Designing a nanobody against a bacterial Hsp20 family protein

Target, a bacterial Hsp20 family protein: MRRDRFYFMFEGWPISGEDEAYPLVDLLLTHQEVCLLAEVPGVPRQALDVKIDENHVEIRGRRCEPEFFAKATHFYKLESFYGFFERRIALPVEVEPRDVKVNLCDGVLHIRIPRRRHKVVEIPVK

Starting nanobody, numbered sequentially rather than by an antibody scheme: QVQLVESGGGLVQAGGSLRLSCAASGITDITTRLGWYRQAPGKERELVAGIVVGFRVYYYADSVKGRFTISRDNAKNTVYLQMNSLKPEDTAVYYCAATEEGYGVYTYWGQGTQVTVSS

Predicted complex (target, then binder):
């Protein structure tokens, strides 16, 4: 099925059809950290905007279409997302945002944030 | 060697605004966390806001979210803290800090700048 190139460039198309949220995100918990992996192929680190608090991560950015799209006369398959995206992800536990570690590798944004540890009050016993 | 110099502190009425500046030099690692901490008399030093230097990753303490904004001017190697809707409880010494991770975690601290918010 051929898609309207103007509509694709103007609005962006979610690939899944059921989930309009991009980027695609894996969210997992280890013993020590919340780990968030966002699939952002073709998006340089300068075009990503990430905001973190104790309970949320918000990811914004834009994936630009390839230059060769402008030369296309026909599109036979259009499965990739292009355009602006924004997701706000609730975290499963409270985190320590000041200890965040970030890496962008092979189009995957890795965000690792240590879990907030609850204070343990111990009463001294002699 | 990392050096951090704060400026922009002062006395302001409640509801007012201030902009703090941190001139940061010697930062070479894009994963360095650069940010603002504050310490009120009798309290522990606490996070206010921060940025990961080479990324557009920003983080805030809940107490300042929506009121304070951290930003960076890469051309001037300067990090800013725009503080709006200031409250008397924001009164503190504000410190710029840079945290680098190599074979161990090391944090560089500025000397601090006083912010006083009057009623």
């Amino acid at each position: 099925m051929r898609r309207d190139r103007f509509y694709f460039m103007f609005e962006g198309w979610p690939i899944s059809g059921e989930d309009e949220a991009y980027p695609l995100v894996d969210l997992l918990l280890t013993h020590q950290e919340v780990c968030l992996l966002a699939e952002v192929p073709g998006v340089p680190r300068q075009a990503l905007d990430v905001k973190i608090d104790e309970n949320h991560v918000e990811i914004r950015g834009r994936r630009c279409e390839p230059e060769f799209f402008a030369k296309a006369t026909h599109f036979y398959k259009l499965e990739s997302f292009y355009g602006f995206f924004e997701r706000r992800i609730a975290l499963p536990v409270e985190v320590e945002p000041r200890d965040v570690k970030v890496n962008l590798c092979d189009g995957v944004l890795h965000i690792r944030i240590p879990r907030r540890r609850h204070k343990v009050v111990e009463i001294p016993v002699k | 060697q990392v050096q951090l110099v704060e400026s922009g502190g002062g006395l302001v009425q409640a509801g007012g605004s201030l902009r703090l500046s941190c001139a940061a030099s010697g930062i070479t690692d894009i994963t360095t966390r650069l940010g603002w901490y504050r310490q009120a008399p009798g309290k522990e030093r606490e996070l206010v806001a921060g940025i990961v230097v080479g990324f557009r990753v920003y983080y805030y303490a809940d107490s300042v979210k929506g009121r304070f904004t951290i930003s960076r001017d890469n051309a001037k190697n300067t990090v800013y803290l725009q503080m709006n809707s200031l409250k008397p409880e924001d009164t503190a010494v504000y410190y710029c800090a840079a945290t680098e991770e190599g074979y161990g975690v090391y944090t560089y601290w500025g000397q601090g700048t006083q912010v006083t918010v009057s009623s």

All structures and effects of sequence changes here are inferred from computational predictions, not measured.

Problem: How does the starting nanobody respond to F55→W/Y58→F in CDR2 together with T99→V in CDR3?

Solution: The variant ranks higher and becomes the best design so far. The larger W55 keeps target R45, V102 and N103 and also reaches L104 and L109, plausibly burying more hydrophobic surface. F58 retains backbone hydrogen bonds to target V50 and I52 and now touches K51. V99 makes no lasting contact, though no single change can be credited.

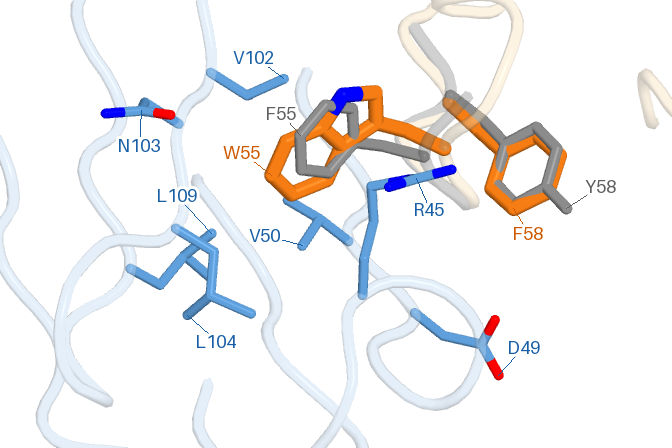
F55→W/Y58→F near target R45, V50 and L104, with old side chains gray, new ones orange and target residues blue. Only one of the repeated predictions is pictured each time, with dashes for its possible hydrogen bonds; the text goes by what most predictions agree on, which may be fewer bonds.

Problem: What does R56→Y/F58→L do in CDR2?

Solution: It is predicted to be very harmful. Tyrosine cannot replace the salt bridge from binder R56 to target D49, and leucine removes the ring beside target K51. Either loss could matter, but the variant cannot be placed reliably on the target.

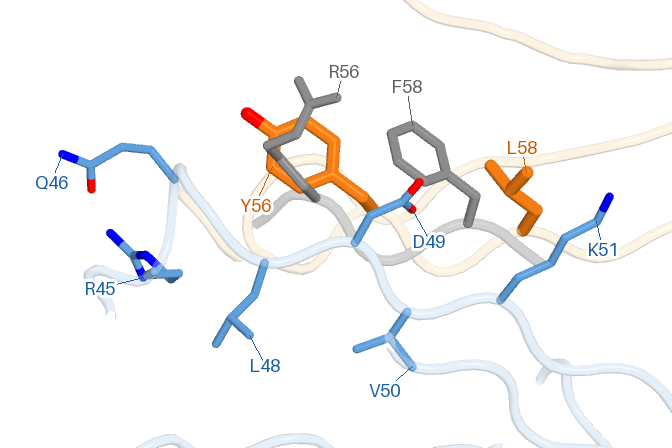
R56→Y/F58→L near target D49, V50 and K51.

Problem: How does R33→K/V52→F, spanning CDR1 and CDR2, fare?

Solution: It ranks far lower, with no dependable binding geometry. Binder R33 had hydrogen-bonded to the backbone of target R98, while V52 only grazed target V100 and V102. A bulky ring may not fit there.

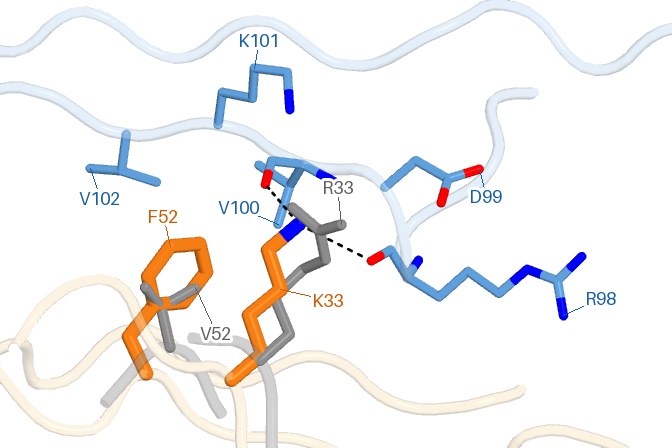
R33→K/V52→F near target R98, V100 and V102.

Problem: What follows from F58→G/Y59→G in CDR2?

Solution: The predicted effect is strongly negative, and the complex is uncertain. The binder loses one ring against target K51 and another against target I52, P97, R98 and V100. Flexible glycines may also loosen the segment that pairs with the target's strand.

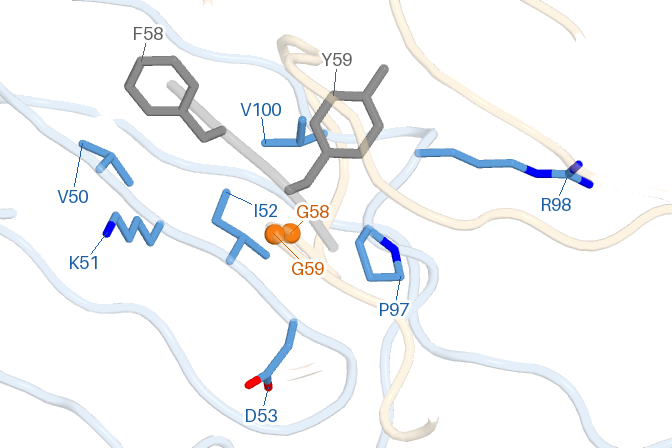
F58→G/Y59→G, overlaid on the earlier pose, near target K51, I52 and P97.

Problem: Does G54→S/W55→Y/R56→V suit CDR2?

Solution: It is predicted to impair binding severely. No trustworthy placement emerges, but the changes shrink the ring that reached target L104 and L109, remove the charge paired with target D49, and add a side chain near target R45. Any of these could contribute.

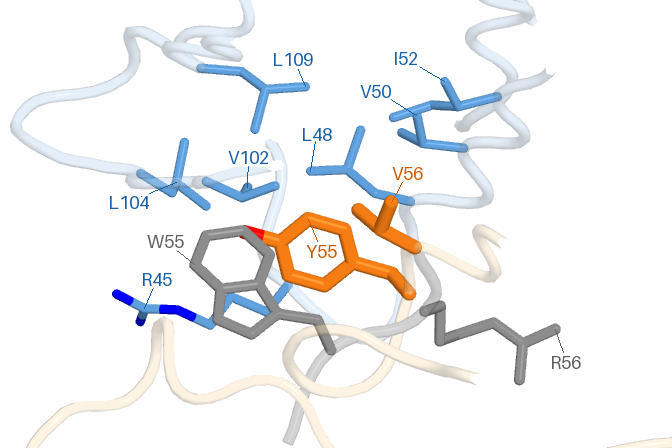
W55→Y/R56→V near target R45, V50 and L104.

Problem: What happens with R33→F alone in CDR1?

Solution: It is predicted to be very helpful and is carried forward. Arginine bonded to the backbone of target R98 but sat near the positive target K101. Phenylalanine instead rests against target P97, R98 and V100. Nonpolar packing and relief from repulsion probably outweigh the lost hydrogen bond.

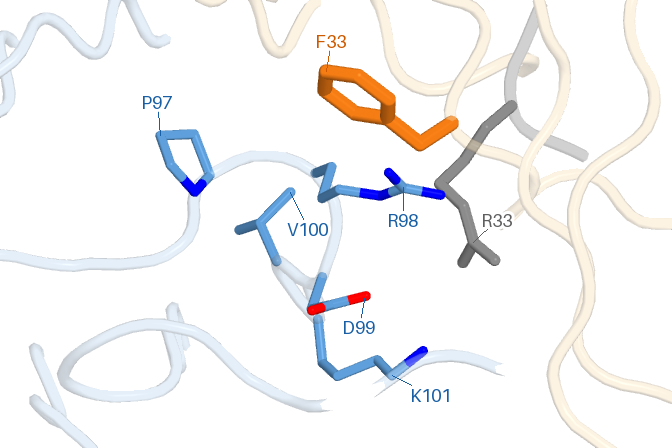
R33→F near target P97, R98, V100 and K101.

Problem: How does F33→R/F58→Y/Y106→K, involving all three CDRs, compare with the best design so far?

Solution: It ranks much lower. Y58 makes the same contacts as F58, and binder position 106 has no stable contact either way. Suspicion falls on R33, which gives up the ring's packing and returns a positive charge near target K101.

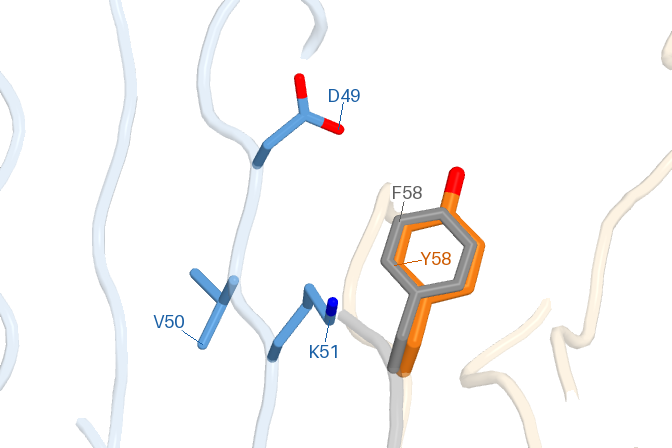
F58→Y near target D49, V50 and K51.

Problem: What is the effect of F33→S/R56→F/E101→Y, one change in each CDR?

Solution: The prediction is sharply negative, leaving the binder's placement unresolved. The variant removes the ring against target P97, R98 and V100, plus the salt bridges from R56 to target D49 and from E101 to target K101. Their separate costs are unknown.

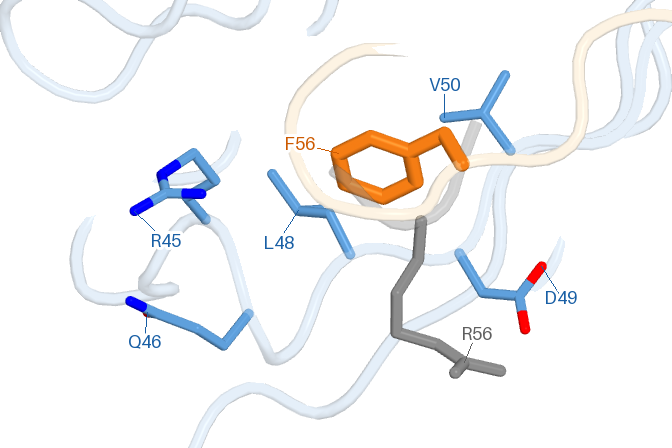
R56→F, overlaid on the earlier pose, near target D49 and V50.

Problem: Where does F33→R/T107→I, in CDR1 and CDR3, rank?

Solution: It ranks far lower, and the binder shifts. R33 only brushes target R98, D99 and V100, while I107 loses threonine's faint contact with target R98. Losing F33 is again the likely cause.

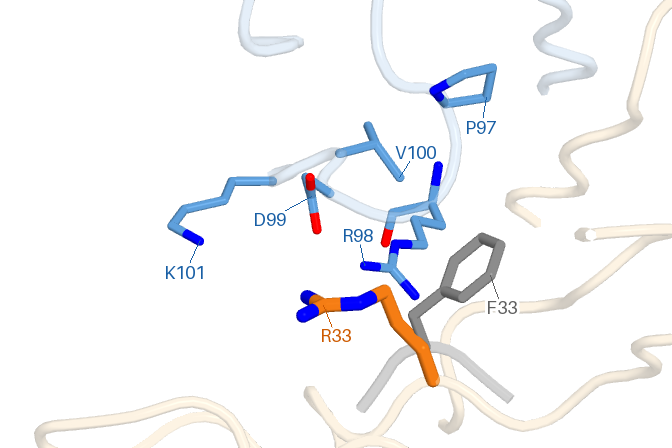
F33→R near target R98, D99 and V100.

Problem: What about F33→K by itself?

Solution: This change is predicted to be harmful. Lysine touches target R98 and V100 and hydrogen-bonds to their backbones, but it misses target P97 and approaches target K101. New hydrogen bonds apparently do not compensate for trading the ring for a positive charge.

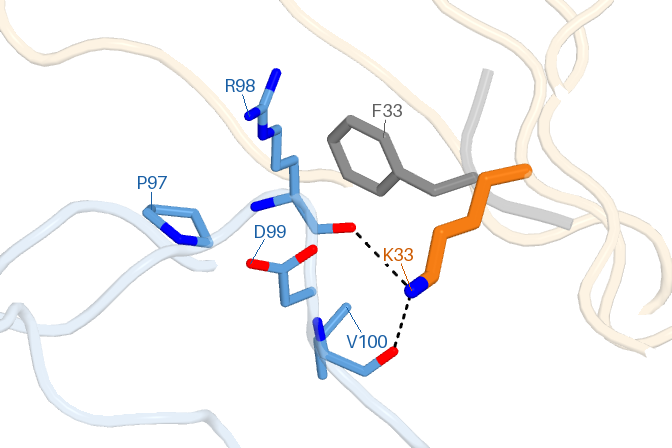
F33→K near target P97, R98 and V100.

Problem: How does Y59→T in CDR2 affect the design?

Solution: It is predicted to impair binding. Threonine keeps target P97 and bonds to the backbone of target I52, but loses tyrosine's packing against I52 and D53. Binder Y60 also loses its backbone bond to target I52, and F33 loses contacts, suggesting that the Y59 ring supports its neighbours.

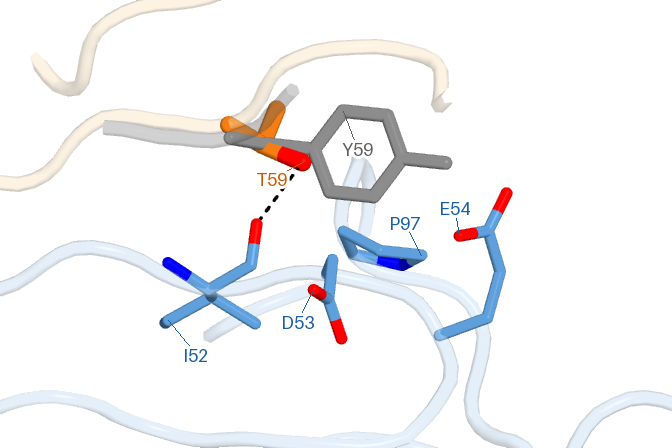
Y59→T near target I52, D53 and P97.

Problem: What comes of V57→I/V105→T/T107→V in CDR2 and CDR3?

Solution: The predicted effect is negative. I57 meets target V50 and V102 just as valine did, and the CDR3 residues only skim the target. Binder F33 loses target V100, but the contacts offer no clear explanation.

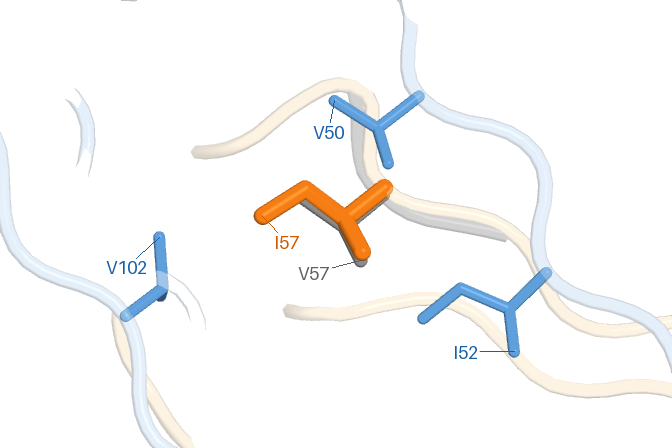
V57→I near target V50, I52 and V102.

Problem: Is G54→E/W55→F/F58→V in CDR2 helpful, harmless or harmful?

Solution: It is predicted to be very harmful, although E54 forms a salt bridge with target R45 and the other two positions keep their partners. The smaller side chains may bury less surface, or the loss of glycine's backbone bond to target R45 may matter.

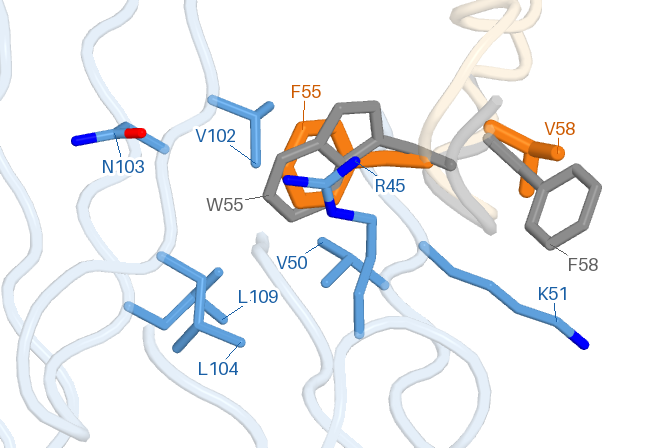
W55→F/F58→V near target K51, V102 and L104.

Problem: What does G54→S do on its own?

Solution: The variant ranks lower. Serine preserves the backbone bond to target R45, but F33 loses target V100 and F58 loses target K51. Glycine may permit a loop shape that a side chain disturbs.

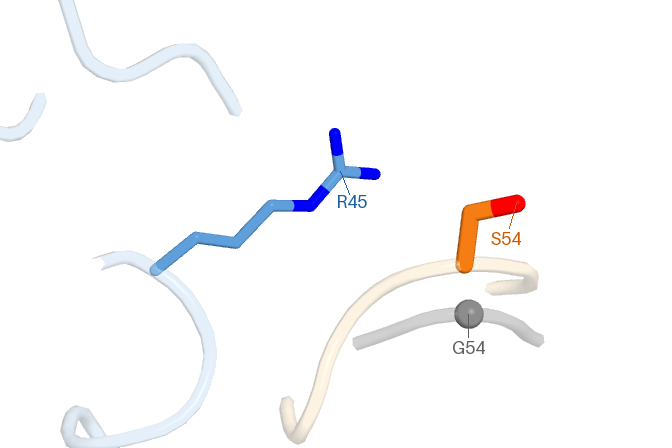
G54→S near target R45.

Problem: How does the binder take V52→I in CDR2?

Solution: The predicted effect is negative. Isoleucine presses against target V100 and V102, which valine scarcely reached. More contact is not always better: crowding is a possible reason, and would also fit the earlier variant containing V52→F.

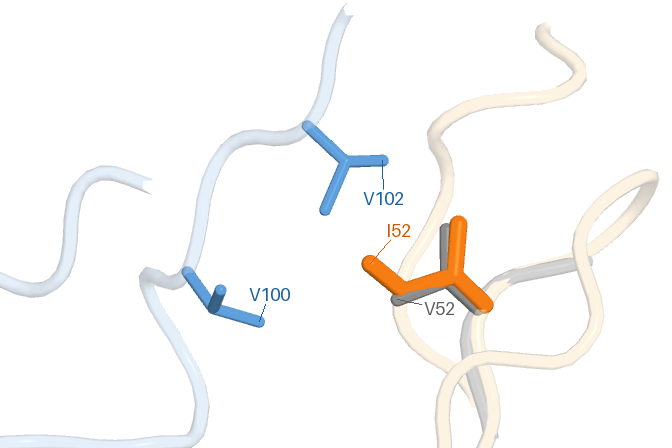
V52→I near target V100 and V102.

Problem: What results from T31→I/T32→N in CDR1?

Solution: The pair is predicted to improve binding and is kept. Neither threonine had a lasting target contact, nor does I31, but N32 hydrogen-bonds to the backbone of target V100. That bond may explain the gain, even as F33 loses target V100 and F58 loses target K51, although neither change is tested alone.

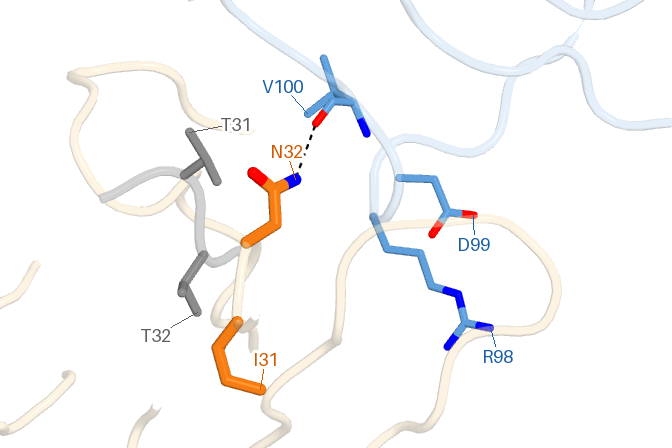
T31→I/T32→N near target R98, D99 and V100.

The best design overall carries T31→I/T32→N/R33→F/F55→W/Y58→F/T99→V. It ranks far higher than the start, and its interface is predicted with confidence.

Final nanobody: QVQLVESGGGLVQAGGSLRLSCAASGITDIINFLGWYRQAPGKERELVAGIVVGWRVFYYADSVKGRFTISRDNAKNTVYLQMNSLKPEDTAVYYCAAVEEGYGVYTYWGQGTQVTVSS

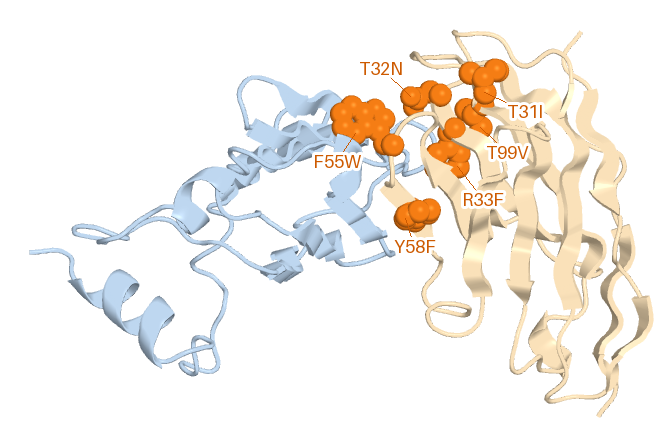
The final complex, with the target pale blue, the binder pale orange and side chains that differ from the start as orange spheres.

The predictions favor a binder that pairs with the target's strand at V50 and I52 through the backbones of R56, F58 and Y60. Around this pairing they favor glycine at 54, a large aromatic at 55 against target R45, V102, N103 and L104, and tyrosine at 59 against target I52, D53 and P97. The best design also keeps compact valines at 52 and 57, a ring at 58, and salt bridges from R56 to target D49 and from framework K65 to target D53. Binder positions 55 to 58 are changed only in combinations, and K65 never, so their individual needs are less certain.

The clearest predicted preference is for phenylalanine at binder position 33, against the target loop at P97 and R98, with N32 probably helping through its bond to target V100. The predictions argue against a positive charge at 33, extra bulk at 52 or 54, a small residue at 59, and combinations that remove R56 or the CDR2 rings.